# Side-chain replacements in a nanobody designed against a FeoA-like protein

The target is a ferrous iron transporter FeoA-like domain-containing protein from Pseudomonadota.

Target sequence: MLTLDAIPIGQHVRMVGFRHQAQGFRHKLLAMGLTPGVIMKIVRLAPLGDPVQVMLRGYTLSLRKKECQQIEVEYADGNTQQQDNTSNTSAVNACFSR

Starting nanobody, numbered sequentially along the chain: QVQLQESGGGLVQAGGSLRLSCAVSGSISNIYFTDWYRQAPGKQRELVASLANNGRTDYADSVKGRFTITRDNAKNTVYLQMNSLKPEDTAVYYCHADVTLRSNPGRVYEYWGQGTQVTVSS

Predicted structure:
């Protein structure tokens, strides 16, 4: 099983689902657009690997490494057919945490 | 605009069975998760069973092997089959869903049912 925390910078993945340990933050991530089927790309890692910046739906989210460990993904062969074709450079500065 | 209607609760003796139903209605474009939660008196609400739109299920350890969540897509209804019931299963059971609406398919909303009482006598 492949999780988001194992994905190299620049790779495109498709979100498949959440692991069981995500139940405490599943709704928050869904509300921010992290839904099954979305195409994501790892854009940036902080120097210590936490937080992780992920592009999806034309915007950027900052995720904790622990959150990434609970997000199941599959490689999308570099295909970004969904919302990744925008030139939007805006970033969401808020980290997802409690 | 979205309604979750629970049914099937009641009083049952230990060892018995009940089937809860949650009918989901409204202008929904997608249902990502449908869940059953329960809350016993004096306890925190806990996730009992979850069904993802891809068919994946998840259960609390205390109910594994006894409870089964299923969905009838034609009726847009989710069921919780509860077998081998124990007095500690006594709680109010709530249906919950994470959905998108036809009016705003880019935003995920959550909805709760009003709850149905399940009482298991010893």
């Amino acid at each position: 099983m492949l999780t988001l925390d194992a994905i190299p910078i620049g790779q495109h993945v498709r979100m498949v689902g959440f692991r069981h340990q995500a139940q405490g933050f599943r709704h928050k991530l869904l509300a921010m657009g992290l839904t099954p089927g979305v195409i994501m790309k790892i854009v940036r890692l902080a120097p210590l690997g936490d937080p992780v910046q992920v592009m999806l739906r034309g915007y950027t989210l900052s995720l904790r490494k622990k959150e990434c460990q609970q997000i199941e993904v599959e490689y999308a062969d570099g295909n970004t057919q969904q919302q990744d074709n925008t030139s939007n450079t805006s970033a969401v500065n808020a980290c997802f945490s409690r | 605009q979205v309604q979750l209607q629970e049914s099937g609760g009641g009083l049952v003796q230990a060892g018995g069975s009940l089937r809860l139903s949650c009918a989901v209605s409204g202008s929904i474009s997608n249902i990502y998760f449908t869940d059953w939660y329960r809350q016993a008196p004096g306890k925190q609400r806990e996730l009992v069973a979850s069904l993802a739109n891809n068919g994946r299920t998840d259960y609390a350890d205390s109910v594994k092997g006894r409870f089964t969540i299923t969905r009838d897509n034609a009726k847009n209804t989710v069921y919780l089959q509860m077998n081998s019931l124990k007095p500690e299963d006594t709680a109010v059971y709530y249906c919950h869903a994470d959905v998108t609406l036809r009016s705003n398919p880019g935003r995920v909303y959550e909805y709760w049912g009003q709850g149905t009482q399940v009482t298991v006598s010893s």

All structures and binding outcomes described here are computational predictions, not experimental measurements.

## Trial 1. D35N

Asp35, in the nanobody's CDR1, forms a salt bridge with target Arg26 and is replaced by asparagine. The variant ranks worse than the starting design. The calculation finds no reliable binding pose for it. Asparagine keeps the size of aspartate but lacks its charge, which suggests that Arg26 needs an acidic partner here.

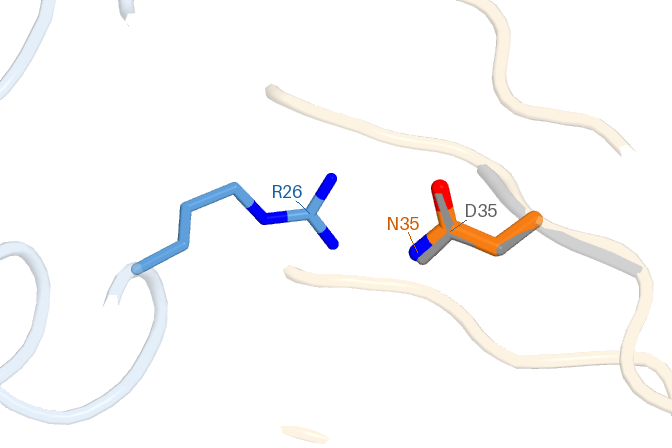
D35N beside target Arg26, with the old side chain in gray, the new one in orange and target residues in blue. These views use one predicted model apiece and draw its polar contacts as dashes; the text counts only contacts that most of the models share.

## Trial 2. Y32Q, S50K, D58T and E110W

In the binder, Tyr32 (CDR1) rests on target Thr35 and Pro36, Ser50 and Asp58 (CDR2) hydrogen-bond to target Arg26 and His20, respectively, and Glu110 (CDR3) lies against target His27. Replacing all four is disfavored by the calculation. No dependable pose emerges. A lysine at position 50 could repel Arg26, but the four effects cannot be separated.

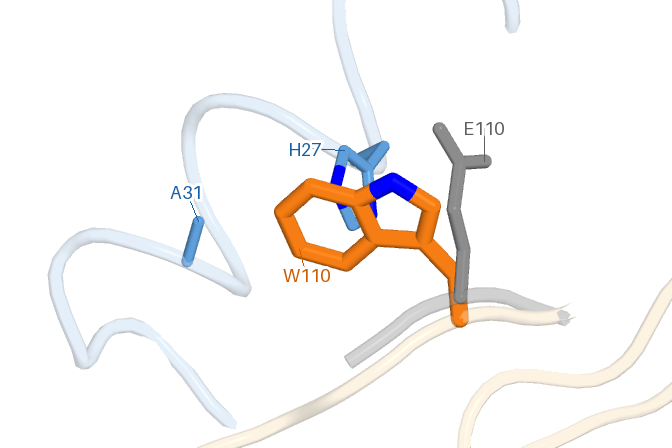
E110W near target His27 and Ala31.

## Trial 3. Y32N, D35Y, D98T and V108A

Binder Tyr32 and Asp35 change along with two CDR3 residues. Asp98 pairs with target Arg26, hydrogen-bonds to His27 and touches Leu30, while binder Val108 also contacts Leu30. This variant scores below the starting design. Its placement on the target is uncertain. Losing both carboxylates around Arg26 is a plausible cause, although no replacement is tested alone here.

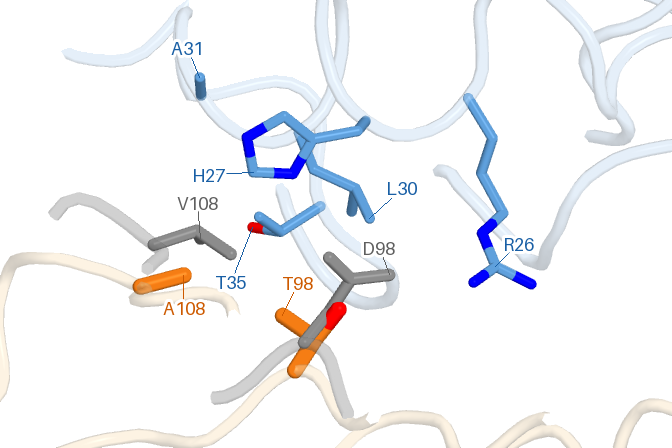
D98T and V108A with target Arg26, His27, Leu30, Ala31 and Thr35.

## Trial 4. F33Y

Binder Phe33, in CDR1, sits against target Phe18, Arg26 and Leu30, and the replacement adds a hydroxyl to its ring. Predicted affinity rises sharply, making this the best design so far. Tyr33 keeps those contacts and hydrogen-bonds to the backbone of Phe18. Binder Tyr32 now also reaches target Leu30, and binder Val108 reaches target Ala31. The hydroxyl probably anchors an already well-fitting ring to the target's strand.

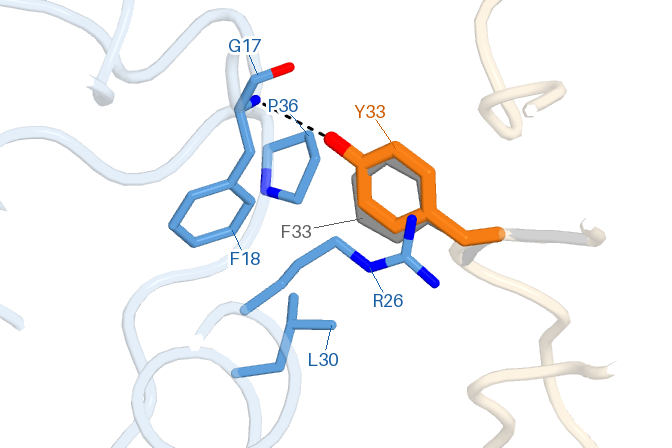
F33Y among target Gly17, Phe18, Arg26, Leu30 and Pro36.

## Trial 5. Y32W

Binder Tyr32, now touching target Leu30, Thr35 and Pro36, becomes tryptophan. The variant ranks about level with the best design so far and is not kept. Trp32 retains Thr35 and Pro36 but loses Leu30, so the larger ring appears to offer no net advantage on this loop.

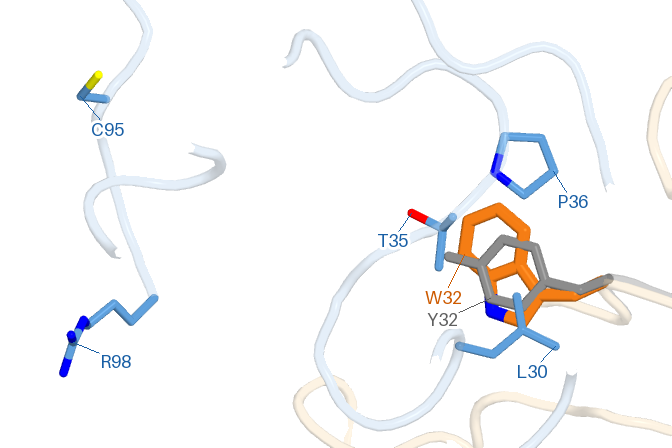
Y32W near target Leu30, Thr35 and Pro36.

## Trial 6. Y32L, S50G, R56K and D98E

Binder Tyr32, which lies against the target's loop, and two partners of target Arg26, Ser50 and Asp98, are replaced together with CDR2 Arg56, which touches target Val16 and forms a salt bridge with Glu72. Predicted affinity is essentially unchanged, and the variant is set aside.

Lys56 and Glu98 preserve both salt bridges, and Glu98 still hydrogen-bonds to target His27. Leu32 touches only target Thr35, and Gly50 makes no lasting contact. Elsewhere, binder Tyr33 and Ala52 gain target Pro36, and binder Asp58 gains target Arg19. Conserving the charges may explain the tolerance, though gains and losses could also cancel.

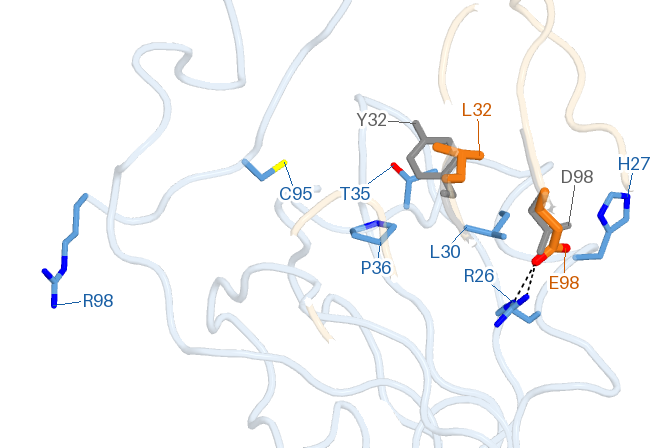
D98E and Y32L with target Arg26, His27, Leu30, Thr35 and Pro36.

## Trial 7. N30I, Y32W, N53S and D58S

Binder Asn30 (CDR1) and Asn53 (CDR2) have no persistent target contacts. Tyr32 lies on target Leu30, Thr35 and Pro36, and Asp58 hydrogen-bonds to target His20. The combination is predicted to bind more tightly, and all four replacements are carried forward.

Ile30 makes no stable contact, Trp32 covers Thr35 and Pro36, and Ser53 grazes Pro36. Ser58 keeps the bond to His20, which gains another from the backbone of binder framework residue Leu47. A smaller residue at 58 may let His20 settle closer. Y32W alone made little difference, but the gain cannot be assigned to any one replacement.

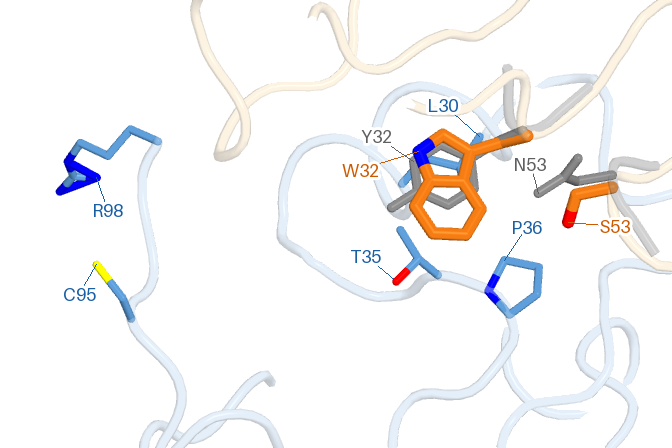
Y32W and N53S near target Leu30, Thr35 and Pro36.

## Trial 8. D98Q

Glutamine replaces binder Asp98, which engages target Arg26, His27 and Leu30. Predicted affinity falls. Gln98 still touches Leu30, but the salt bridge to Arg26 becomes a neutral hydrogen bond and the bond to His27 disappears. New contacts from binder Trp32 to Leu30 and Val108 to His27 do not compensate. Since the similarly long glutamate was tolerated in trial 6, alongside other changes, charge probably matters more than length.

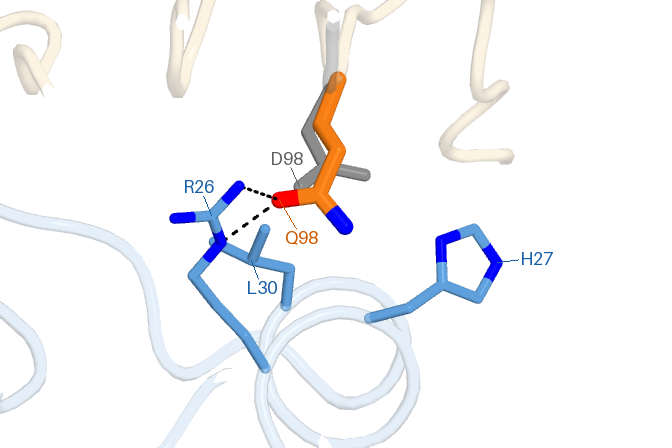
D98Q facing target Arg26, His27 and Leu30.

## Trial 9. R56S

Binder Arg56 lies along target Val16 and pairs with Glu72; here it is shortened to serine. The result ranks worse than the best design so far. Ser56 only brushes Val16, and the salt bridge is gone. Arginine and lysine each make both contacts, suggesting a need for a long chain with a positive tip.

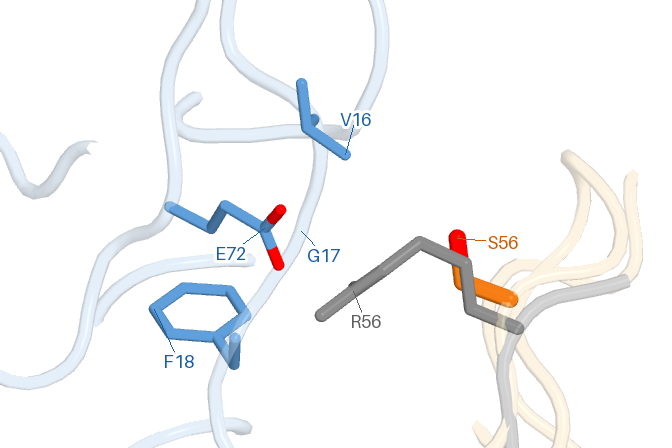
R56S with target Val16, Gly17, Phe18 and Glu72.

## Trial 10. Y33K

Lysine takes the place of binder Tyr33, which bonds to the backbone of target Phe18 and nestles among Phe18, Arg26 and Leu30. The calculation strongly disfavors this variant. It yields no trustworthy pose. Lysine lacks the flat ring and would bring a positive charge close to Arg26, and both probably count against it.

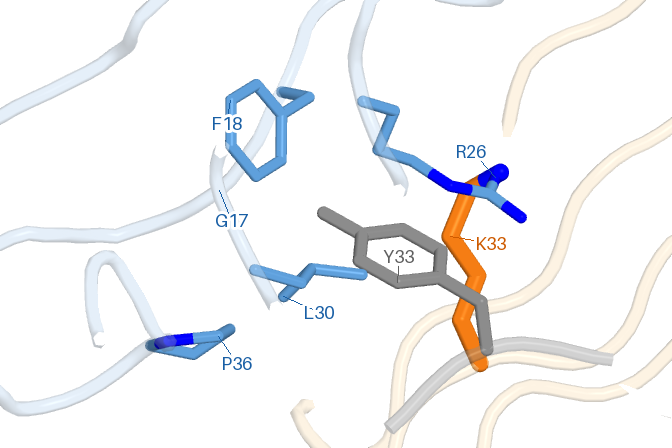
Y33K near target Phe18, Arg26 and Leu30.

## Trial 11. V108T

Binder Val108 touches Leu30 and Ala31 on the target's helix, and threonine exchanges one of its methyl groups for a hydroxyl. The variant is predicted to bind more weakly. Yet Thr108 keeps both contacts, adds target His27 and hydrogen-bonds to the backbone of Leu30, which binder Trp32 now touches too. These contacts do not explain the decline. One possibility is that stripping water from the hydroxyl costs more than the new bond returns.

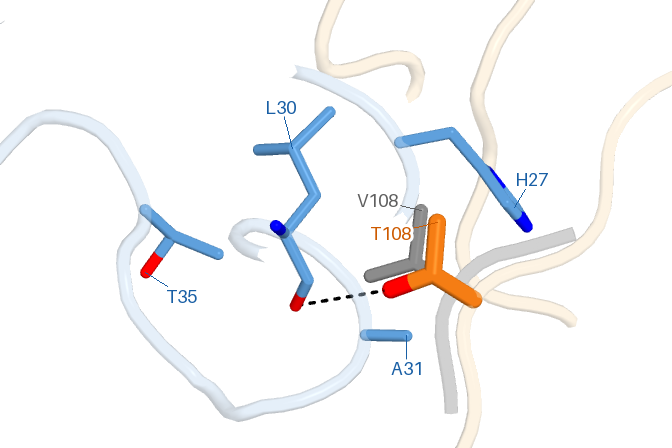
V108T against target His27, Leu30, Ala31 and Thr35.

## Trial 12. D35Y

Binder Asp35, salt-bridged to target Arg26, is changed to tyrosine, this time on its own. The variant scores far below the best design so far. The calculation cannot place it with confidence. Tyrosine may crowd the site, but the compact asparagine was also disfavored, so the missing charge is the likely common cause.

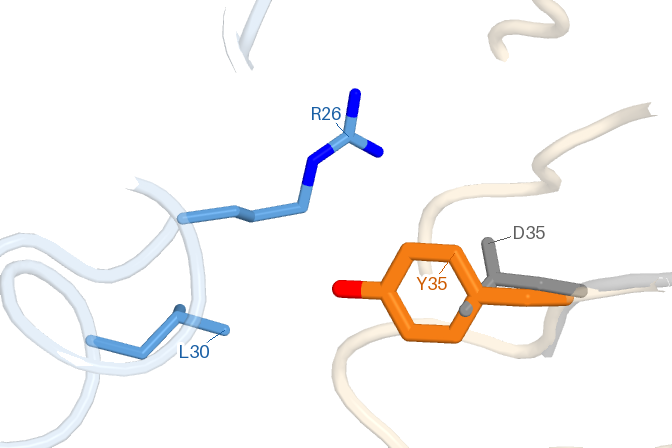
D35Y beside target Arg26 and Leu30.

## Trial 13. Y33F

Binder Tyr33 returns to phenylalanine, removing the hydroxyl that bonds to the backbone of target Phe18. Predicted affinity falls steeply. Phe33 still contacts target Phe18, Arg26 and Leu30, and also reaches Pro36. With the packing preserved, this mirror of trial 4 points to the hydrogen bond as the source of tyrosine's advantage.

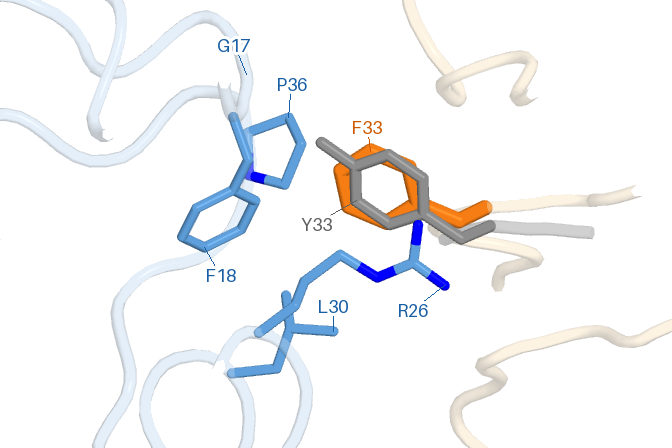
Y33F among target Gly17, Phe18, Arg26, Leu30 and Pro36.

## Trial 14. G106N

Gly106, in the binder's CDR3, has no regular contact with the target and becomes asparagine. The two designs score about the same, so glycine stays. Asn106 finds no lasting partner either, which probably accounts for the indifference.

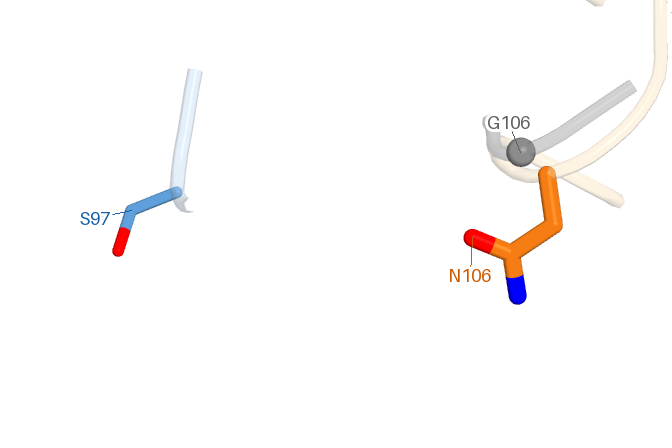
G106N with target Ser97.

## Trial 15. N54V

Binder Asn54, in CDR2, hydrogen-bonds to the backbone of target Val16 and is replaced by valine. The replacement is favored by the calculation and joins the best design so far.

Val54 lies against target Val16 and Pro36. The binder also gains contacts from Ala52 to Pro36 and from Val108 to His27, plus a hydrogen bond from the Tyr59 backbone to His20, while Trp32 leaves Pro36. Covering this nonpolar patch seems to be worth more than the lost polar bond.

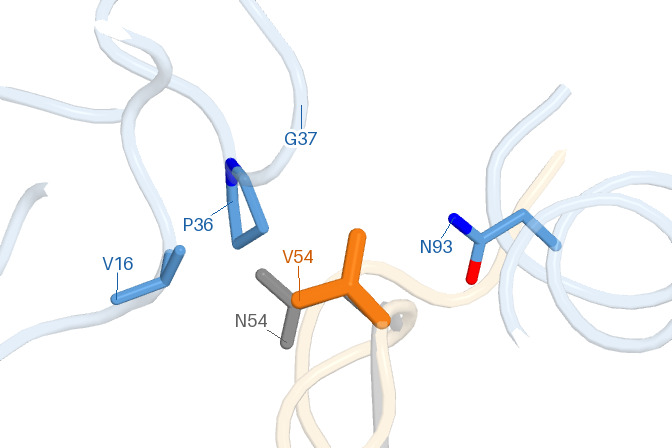
N54V near target Val16, Pro36 and Gly37.

## Trial 16. Y33V

Binder Tyr33, bonded to the Phe18 backbone and surrounded by target Phe18, Arg26, Leu30 and Pro36, is reduced to valine. The variant ranks far worse. The nanobody adopts a different pose, with Val33 against target Gly33 and Arg57. A short nonpolar side chain presumably can neither fill the original site nor supply its hydrogen bond.

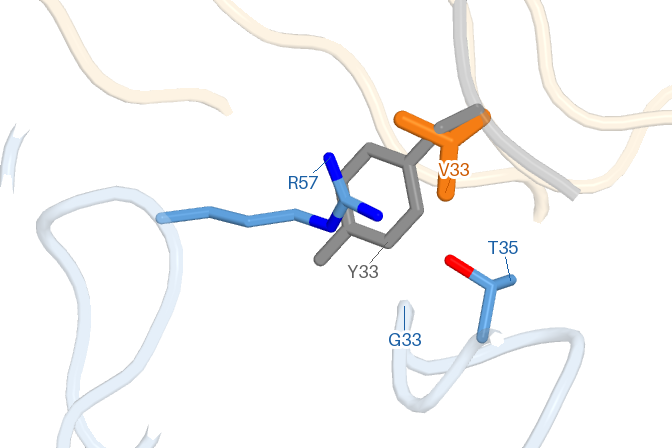
Y33V with target Gly33, Thr35 and Arg57.

## The resulting design and what the target favors

The best design overall comes from trial 15 and carries N30I, Y32W, F33Y, N53S, N54V and D58S. It ranks far better than the starting nanobody, and its interface is predicted with confidence.

Final sequence: QVQLQESGGGLVQAGGSLRLSCAVSGSISIIWYTDWYRQAPGKQRELVASLASVGRTSYADSVKGRFTITRDNAKNTVYLQMNSLKPEDTAVYYCHADVTLRSNPGRVYEYWGQGTQVTVSS

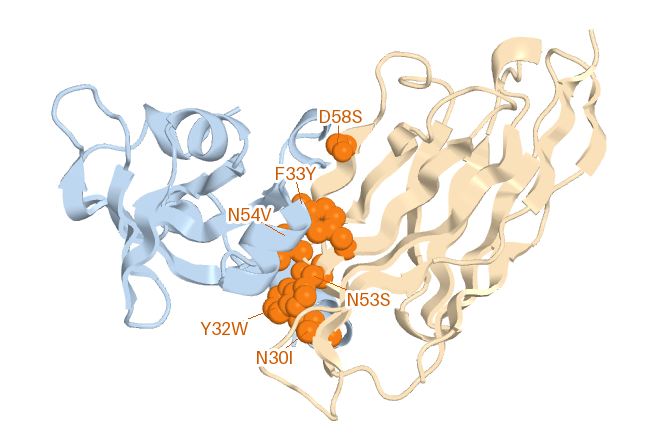
The final complex, with the target in pale blue, the binder in pale orange and the side chains that differ from the start as orange spheres.

The predictions favor tyrosine at binder position 33, with its ring among target Phe18, Arg26 and Leu30 and its hydroxyl on the Phe18 backbone. They favor acidic side chains at binder positions 35 and 98 around target Arg26, and a long basic one at 56 to span target Val16 and Glu72. Nonpolar valine is preferred at 54, against target Val16 and Pro36, and at 108, against target Leu30 and Ala31. Serine at 58 and nearby binder backbone hold target His20, although that serine's own contribution is not isolated. Binder positions 32 and 106 appear more permissive.

The calculations argue against neutralizing either acidic partner of Arg26, shortening Arg56 to serine, or giving up the ring or hydroxyl of Tyr33. They also discourage polar side chains on the nonpolar patches facing positions 54 and 108, even when these offer a hydrogen bond.